# Reshaping a minibinder for a SnoaL-like protein, swap by swap

The target is a SnoaL-like domain-containing protein from Pseudonocardiaceae.

Target sequence: MTATPETWIGRYYELCGAKDIDRAMEFWAPEGVLRFANFDPLVGRELIHSTLSELVNSWVKETHTLLNLWELTGGLVAFEMDVAFDRHDGQHVSVPGAAVCRVDGERFLEQRIYVDMAPVFAATAGV

Starting binder: SERLERLKRLAREYVAVERAGDAAEAERLGQAIYDRLPKEDIEFLRDNADRALASGDIDEDQQALDALLIAVLGFHFQDIMQGRPKN

Every structure and every effect on binding described here is computed, with nothing measured in the lab.

## 1. E18F + Q82Y

E18F + Q82Y brings a large predicted loss against the starting binder, our first baseline. Originally, E18 on binder helix 1 grazes target A123, and Q82 on helix 4 rests against target F39. With aromatic rings at both positions, the binder cannot be placed reliably, so there are no new contacts to explain the loss.

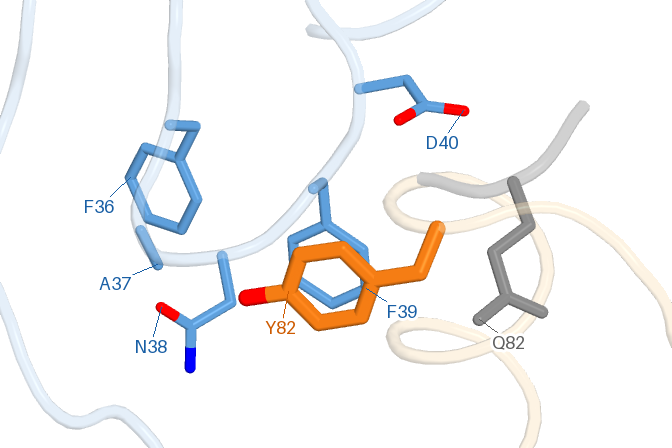
Q82Y overlaid on the baseline pose near target F36, N38, F39 and D40, with the old side chain in gray, the new one in orange and target residues in blue. Only one of the repeated predictions is pictured each time, with dashes for its possible hydrogen bonds; the description keeps to bonds found in a majority of the models.

## 2. V15A + Q82N

Computed binding goes up with V15A + Q82N. Binder position 15, on helix 1, makes no lasting target contact as valine or alanine. The shorter amide of N82 meets target F39 just as glutamine does. The contacts leave the gain unexplained, and neither swap can be credited alone. Both carry forward into the new baseline.

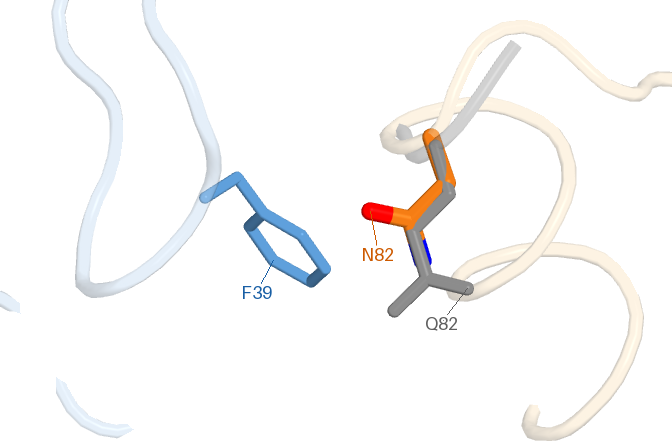
Q82N beside target F39.

## 3. A49E + Q78E

A49E + Q78E is predicted to bind worse. On binder helix 3, the small A49 fits against target H88, which glutamate only brushes. On helix 4, E78 keeps glutamine's contact with target F39 but brings a charge next to a nonpolar ring. Either change could be costly, and the baseline stays.

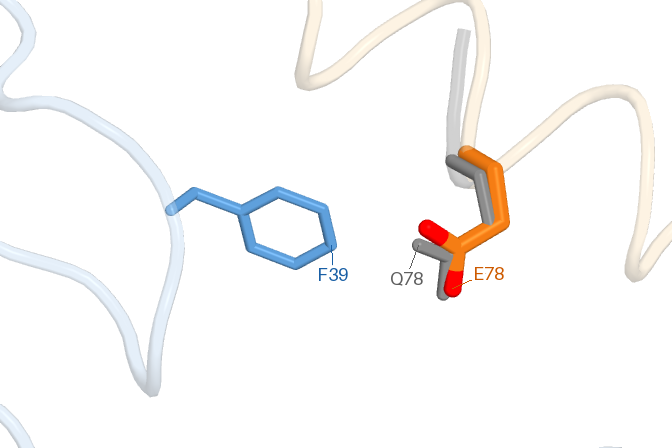
Q78E next to target F39.

## 4. K39N + R46K

K39N + R46K is expected to reduce affinity sharply. On helix 3 of the baseline, K39 forms a salt bridge with target E54, while R46 lies against target N57 and H88. The variant has no dependable bound model. Neutral asparagine cannot make that salt bridge, and lysine lacks arginine's broad, flat tip, so both swaps are plausible causes.

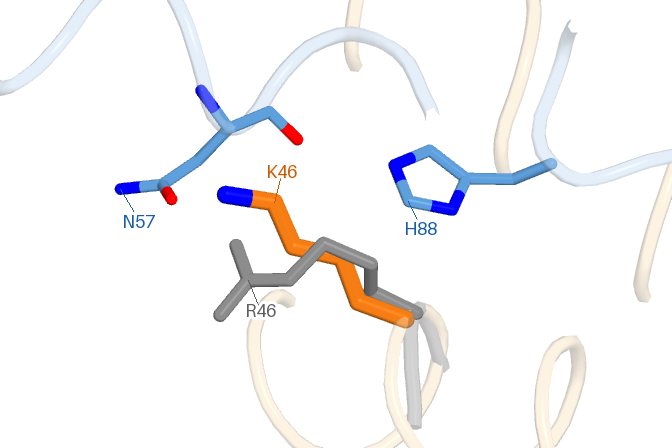
R46K superimposed on the baseline pose, with target N57 and H88.

## 5. D50E + M81F

With D50E + M81F, computed binding goes down. E50 on binder helix 3 retains aspartate's hydrogen bond to target H88. On helix 4, F81 keeps methionine's partners, target F36, F39 and L55, and also reaches target L42 and T51. However, binder N82 loses target F39. A rigid ring may fit this hydrophobic patch less comfortably than flexible methionine, despite touching more of it.

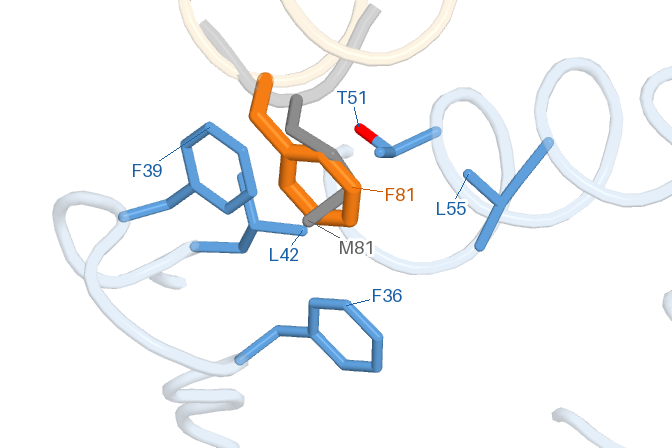
M81F among target F36, F39, L42, T51 and L55.

## 6. D66F + L73F

D66F + L73F is predicted to bind much worse. Both positions sit on binder helix 4. F66 lies against target D89, as aspartate does. F73 keeps leucine's contacts with target S58 and F121 and adds target N57 and H88. Crowding by the larger rings is possible, though the contacts show no clear defect.

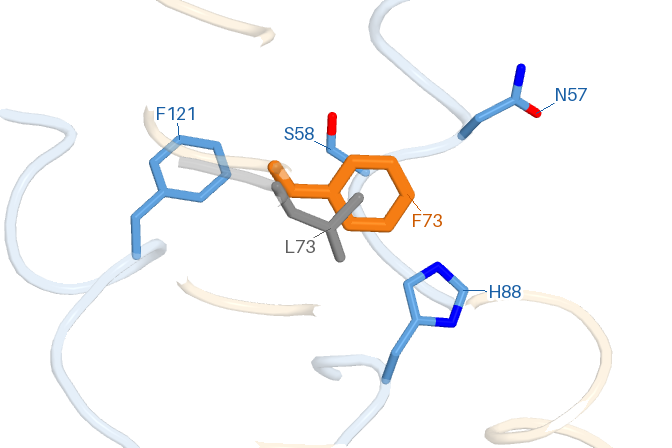
L73F with target N57, S58, H88 and F121.

## 7. F77A + M81V

F77A + M81V produces a predicted loss. From binder helix 4, F77 spreads across target F36, F39, L55, M117 and F121, of which alanine reaches only F121. V81 retains methionine's partners, although binder N82 slips off target F39. Giving up so much hydrophobic packing at position 77 is the likeliest cause.

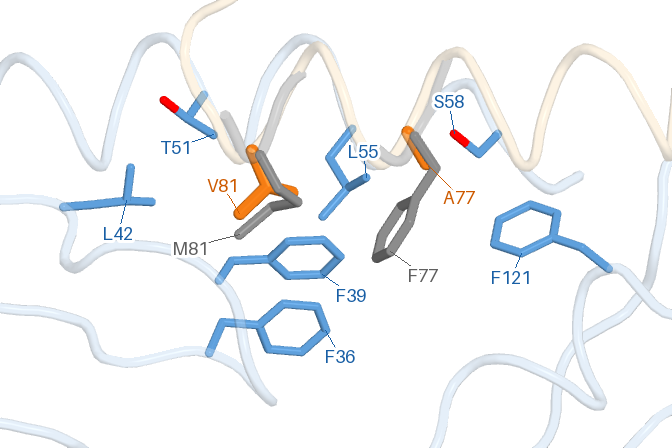
F77A + M81V facing target residues including F36, F39, L55 and F121.

## 8. E18L + D66H

E18L + D66H is expected to enhance affinity. On binder helix 1, E18 touches target A123, while leucine reaches both A123 and V127, nonpolar partners that suit it. On helix 4, H66 stays against target D89, probably easing the repulsion between two aspartates.

Elsewhere, binder R19 gains target V127, and binder L53 gains target H88 and D89. Either swap could drive the predicted gain, and both join V15A + Q82N in the baseline.

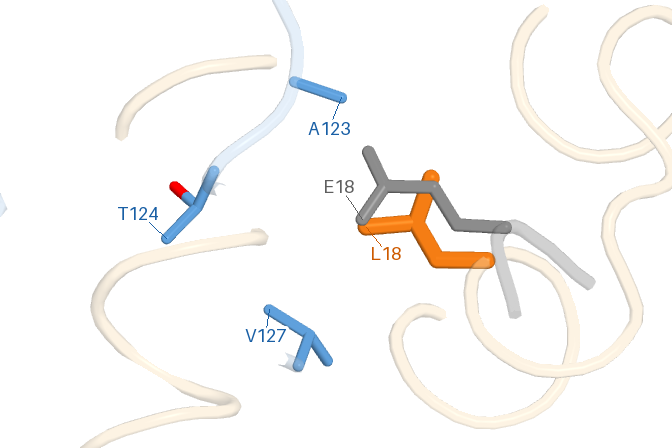
E18L alongside target A123, T124 and V127.

## 9. A49V + L73F

Computed binding drops steeply with A49V + L73F. Binder V49 keeps alanine's contact with target H88, and F73 adds target N57 to leucine's partners. Other contacts appear, but binder L18 loses target A123, binder R46 loses target H88, and binder L53 loses target D89. Extra bulk around the target histidine may be nudging the binder out of position.

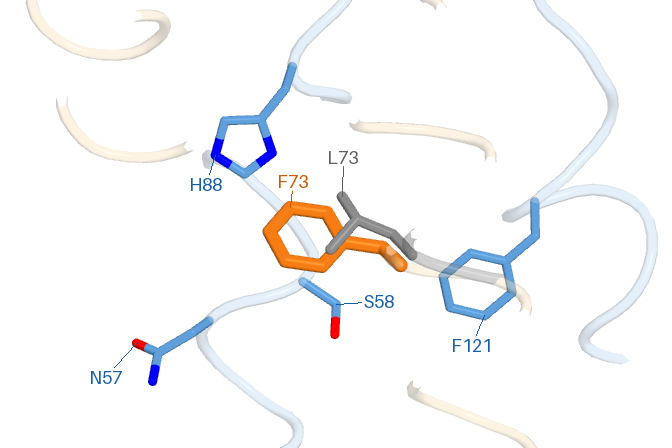
L73F amid target N57, S58, H88 and F121.

## 10. R46E + L73F

R46E + L73F is expected to reduce affinity. Reversing the charge at binder position 46 preserves contact with target H88 but gives up target N57. Binder F73 again reaches target N57, while binder A49 loses target H88. L73F has now accompanied a predicted loss with three different partners, which casts suspicion on the ring without isolating it.

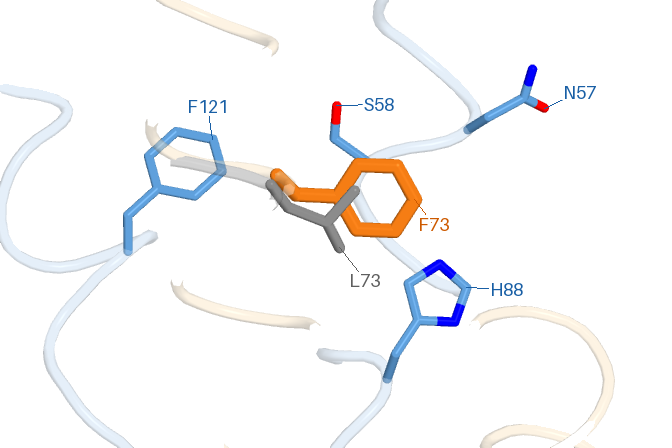
L73F and the surrounding target residues N57, S58, H88 and F121.

## 11. R19A + Q63R

R19A + Q63R leaves computed binding about level. In the baseline, R19 on helix 1 leans on target V127, and Q63 on helix 4 skims target G126 and V127. Neither replacement holds a steady contact, and binder L18 also loses target V127. These edge contacts seem to matter little, unless the swaps offset each other. The baseline is kept.

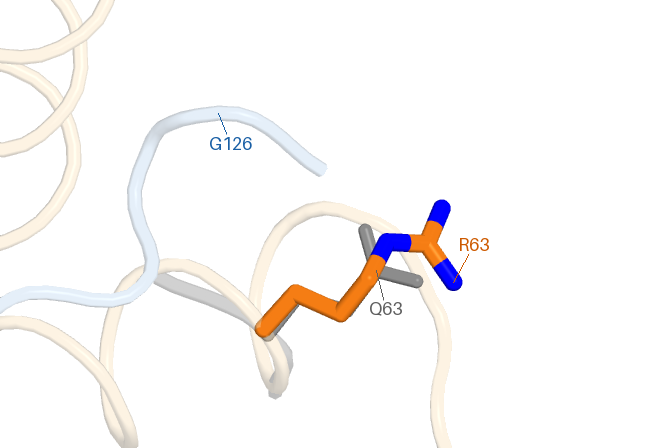
Q63R near target G126.

## 12. G74F + I80N

A large predicted loss follows G74F + I80N, both on binder helix 4. F74 presses on target F121, which glycine hardly reaches, while binder L73 loses that contact and binder L18 loses target A123. Binder I80 lies against target E54 and L55; asparagine keeps E54 and hydrogen bonds to the backbone of target T51, but leaves L55. The new bond may be poor compensation for disrupted nonpolar packing.

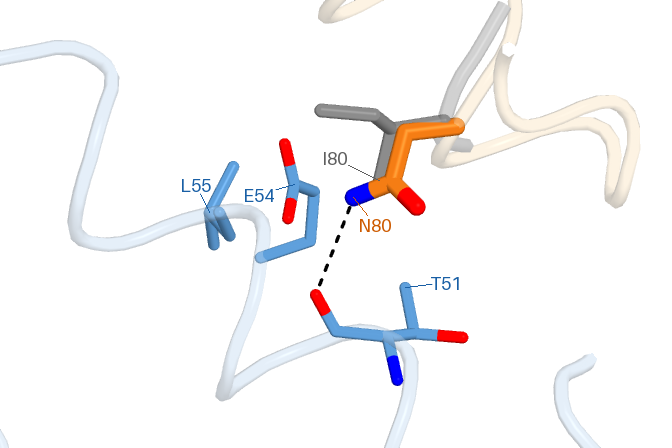
I80N opposite target T51, E54 and L55.

## 13. L73M + F77V

L73M + F77V is predicted to bind worse. Binder M73 keeps target S58 and F121 but loses target H88. Binder V77 still meets target F39, L55 and F121, yet falls short of target F36, W59 and M117, which phenylalanine reaches in this baseline. Position 77 appears to need size as well as hydrophobicity.

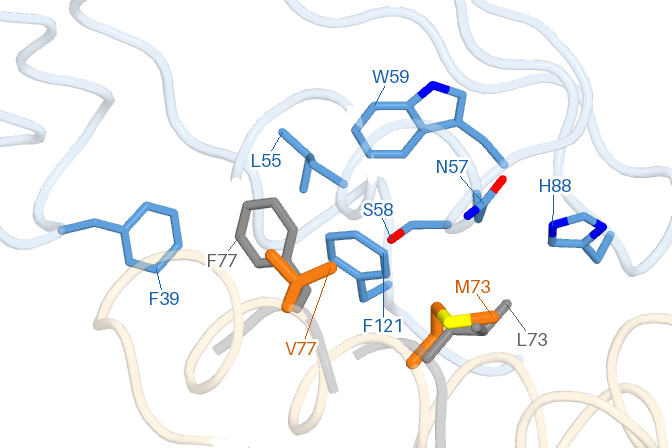
L73M + F77V with target residues including F39, L55, S58, H88 and F121.

## 14. L53R + M81Q

Computed binding falls a long way with L53R + M81Q. In the baseline, L53 on helix 3 covers the target loop at H88, D89 and G90, while M81 nestles against target F36, F39 and L55. No convincing bound arrangement emerges for the variant. A polar amide probably suits that oily patch poorly, although the arginine could also be responsible.

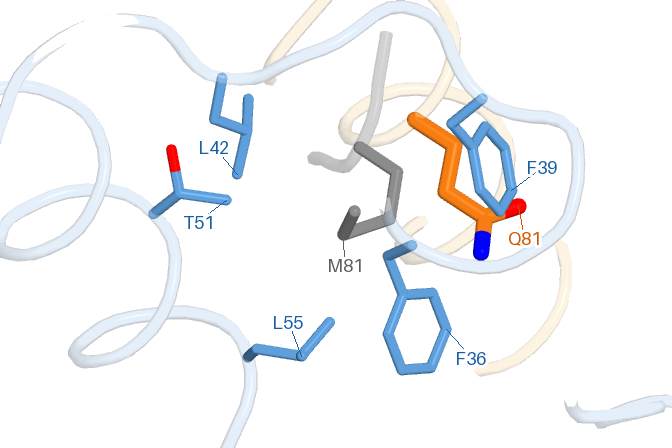
M81Q placed on the baseline pose, with target F36, F39, L42, T51 and L55.

## 15. L69R + I80W

L69R + I80W is expected to reduce affinity greatly. On binder helix 4, R69 stays against target H88, and W80 adds target T51 to isoleucine's partners. The polar contacts then reshuffle. Binder R46 leaves target H88 and takes over the salt bridge to target E54 from binder K39, while binder D50 loses its hydrogen bond to target H88. New hydrogen bonds from binder H76 and N82 apparently cannot make up for the disruption.

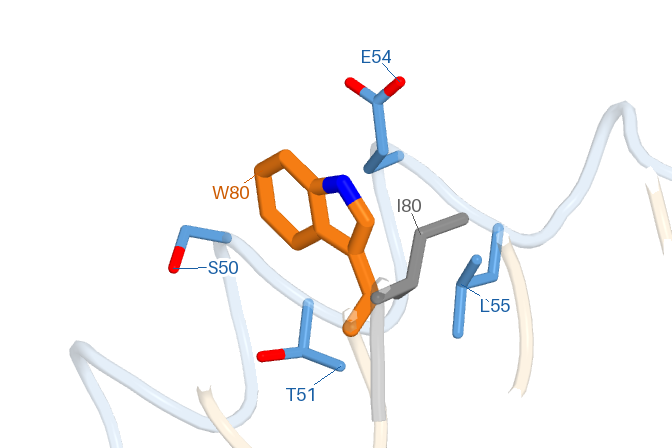
I80W beside target S50, T51, E54 and L55.

## 16. L73V + F77Q

L73V + F77Q gives a heavy predicted loss. The baseline's L73 and F77 together span the target from H88 to the hydrophobic patch around F39 and L55. The variant's placement is too uncertain to yield contacts. Shortening one side chain and making the other polar plausibly weakens the center of the interface.

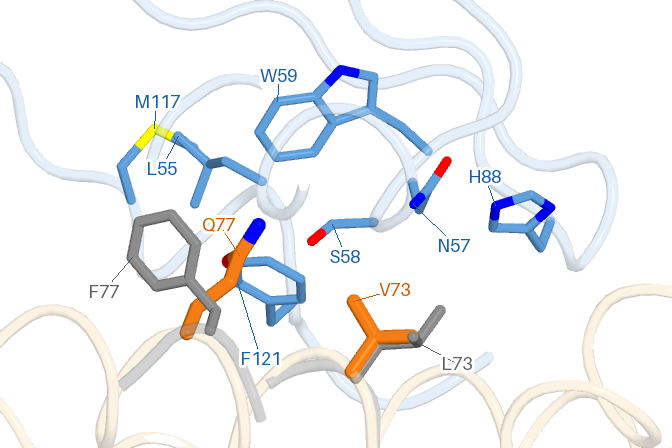
L73V + F77Q mapped onto the baseline pose, near target L55, S58, W59, H88, M117 and F121.

## 17. L18P + R46N

Computed binding goes down with L18P + R46N. Binder P18 loses leucine's contacts with target A123 and V127, and proline may also distort helix 1. Binder N46 stays against target H88 and hydrogen bonds to the backbone of target N57, where arginine simply packs. That bond does not rescue the pair, and the baseline stands.

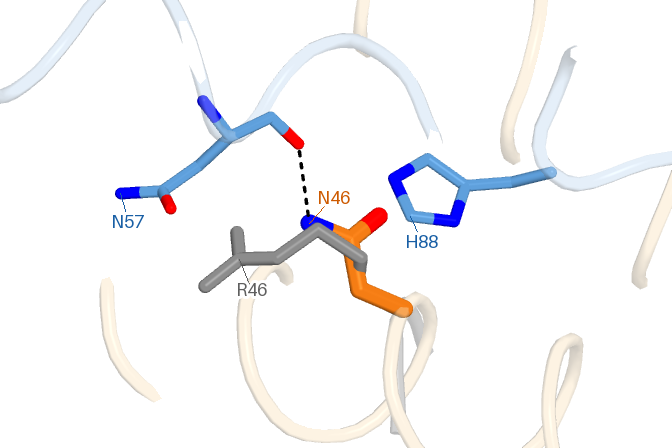
R46N with target N57 and H88.

## What the predictions favor

The best design is variant 8, which carries V15A + E18L + D66H + Q82N. It is predicted to bind much better than the starting binder, with a confidently modelled interface.

Final binder: SERLERLKRLAREYAAVLRAGDAAEAERLGQAIYDRLPKEDIEFLRDNADRALASGDIDEDQQALHALLIAVLGFHFQDIMNGRPKN

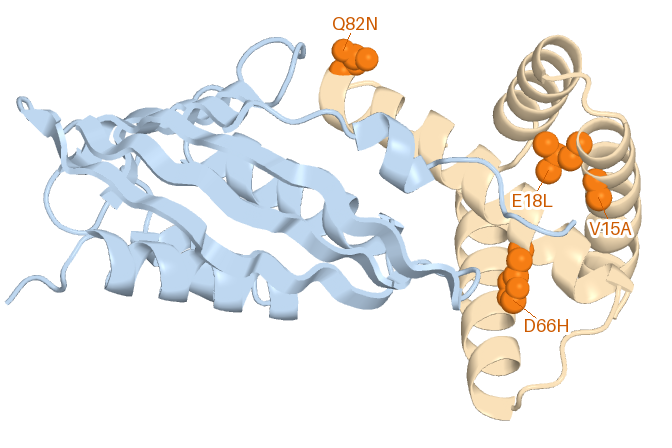
The final complex, with the target in pale blue, the binder in pale orange and side chains changed from the start as orange spheres.

Because the swaps come in pairs, preferences at single positions are inferences. Binder helix 4 carries the core of the modelled interface, covering target F36, F39, L55, M117 and F121. Here the predictions favor a large aromatic at binder position 77, flanked by nonpolar, nonaromatic side chains: L73, I80 and M81.

Binder helix 3 supplies a salt bridge from K39 to target E54. It also surrounds target H88 with a long R46, a small A49, a hydrogen-bonding D50 and a nonpolar L53. Toward the edges, the favored binder has leucine at 18 near target A123, histidine in place of an acid at 66 beside target D89, and a short amide at 82 against target F39.

The predictions argue against shrinking binder F77, making the hydrophobic core polar, or putting aromatic rings at binder positions 73, 74, 80 and 81. Bulkier side chains there often touch more of the target while computed binding goes down, so this surface appears to prefer a close hydrophobic fit that leaves the contacts with target E54 and H88 intact.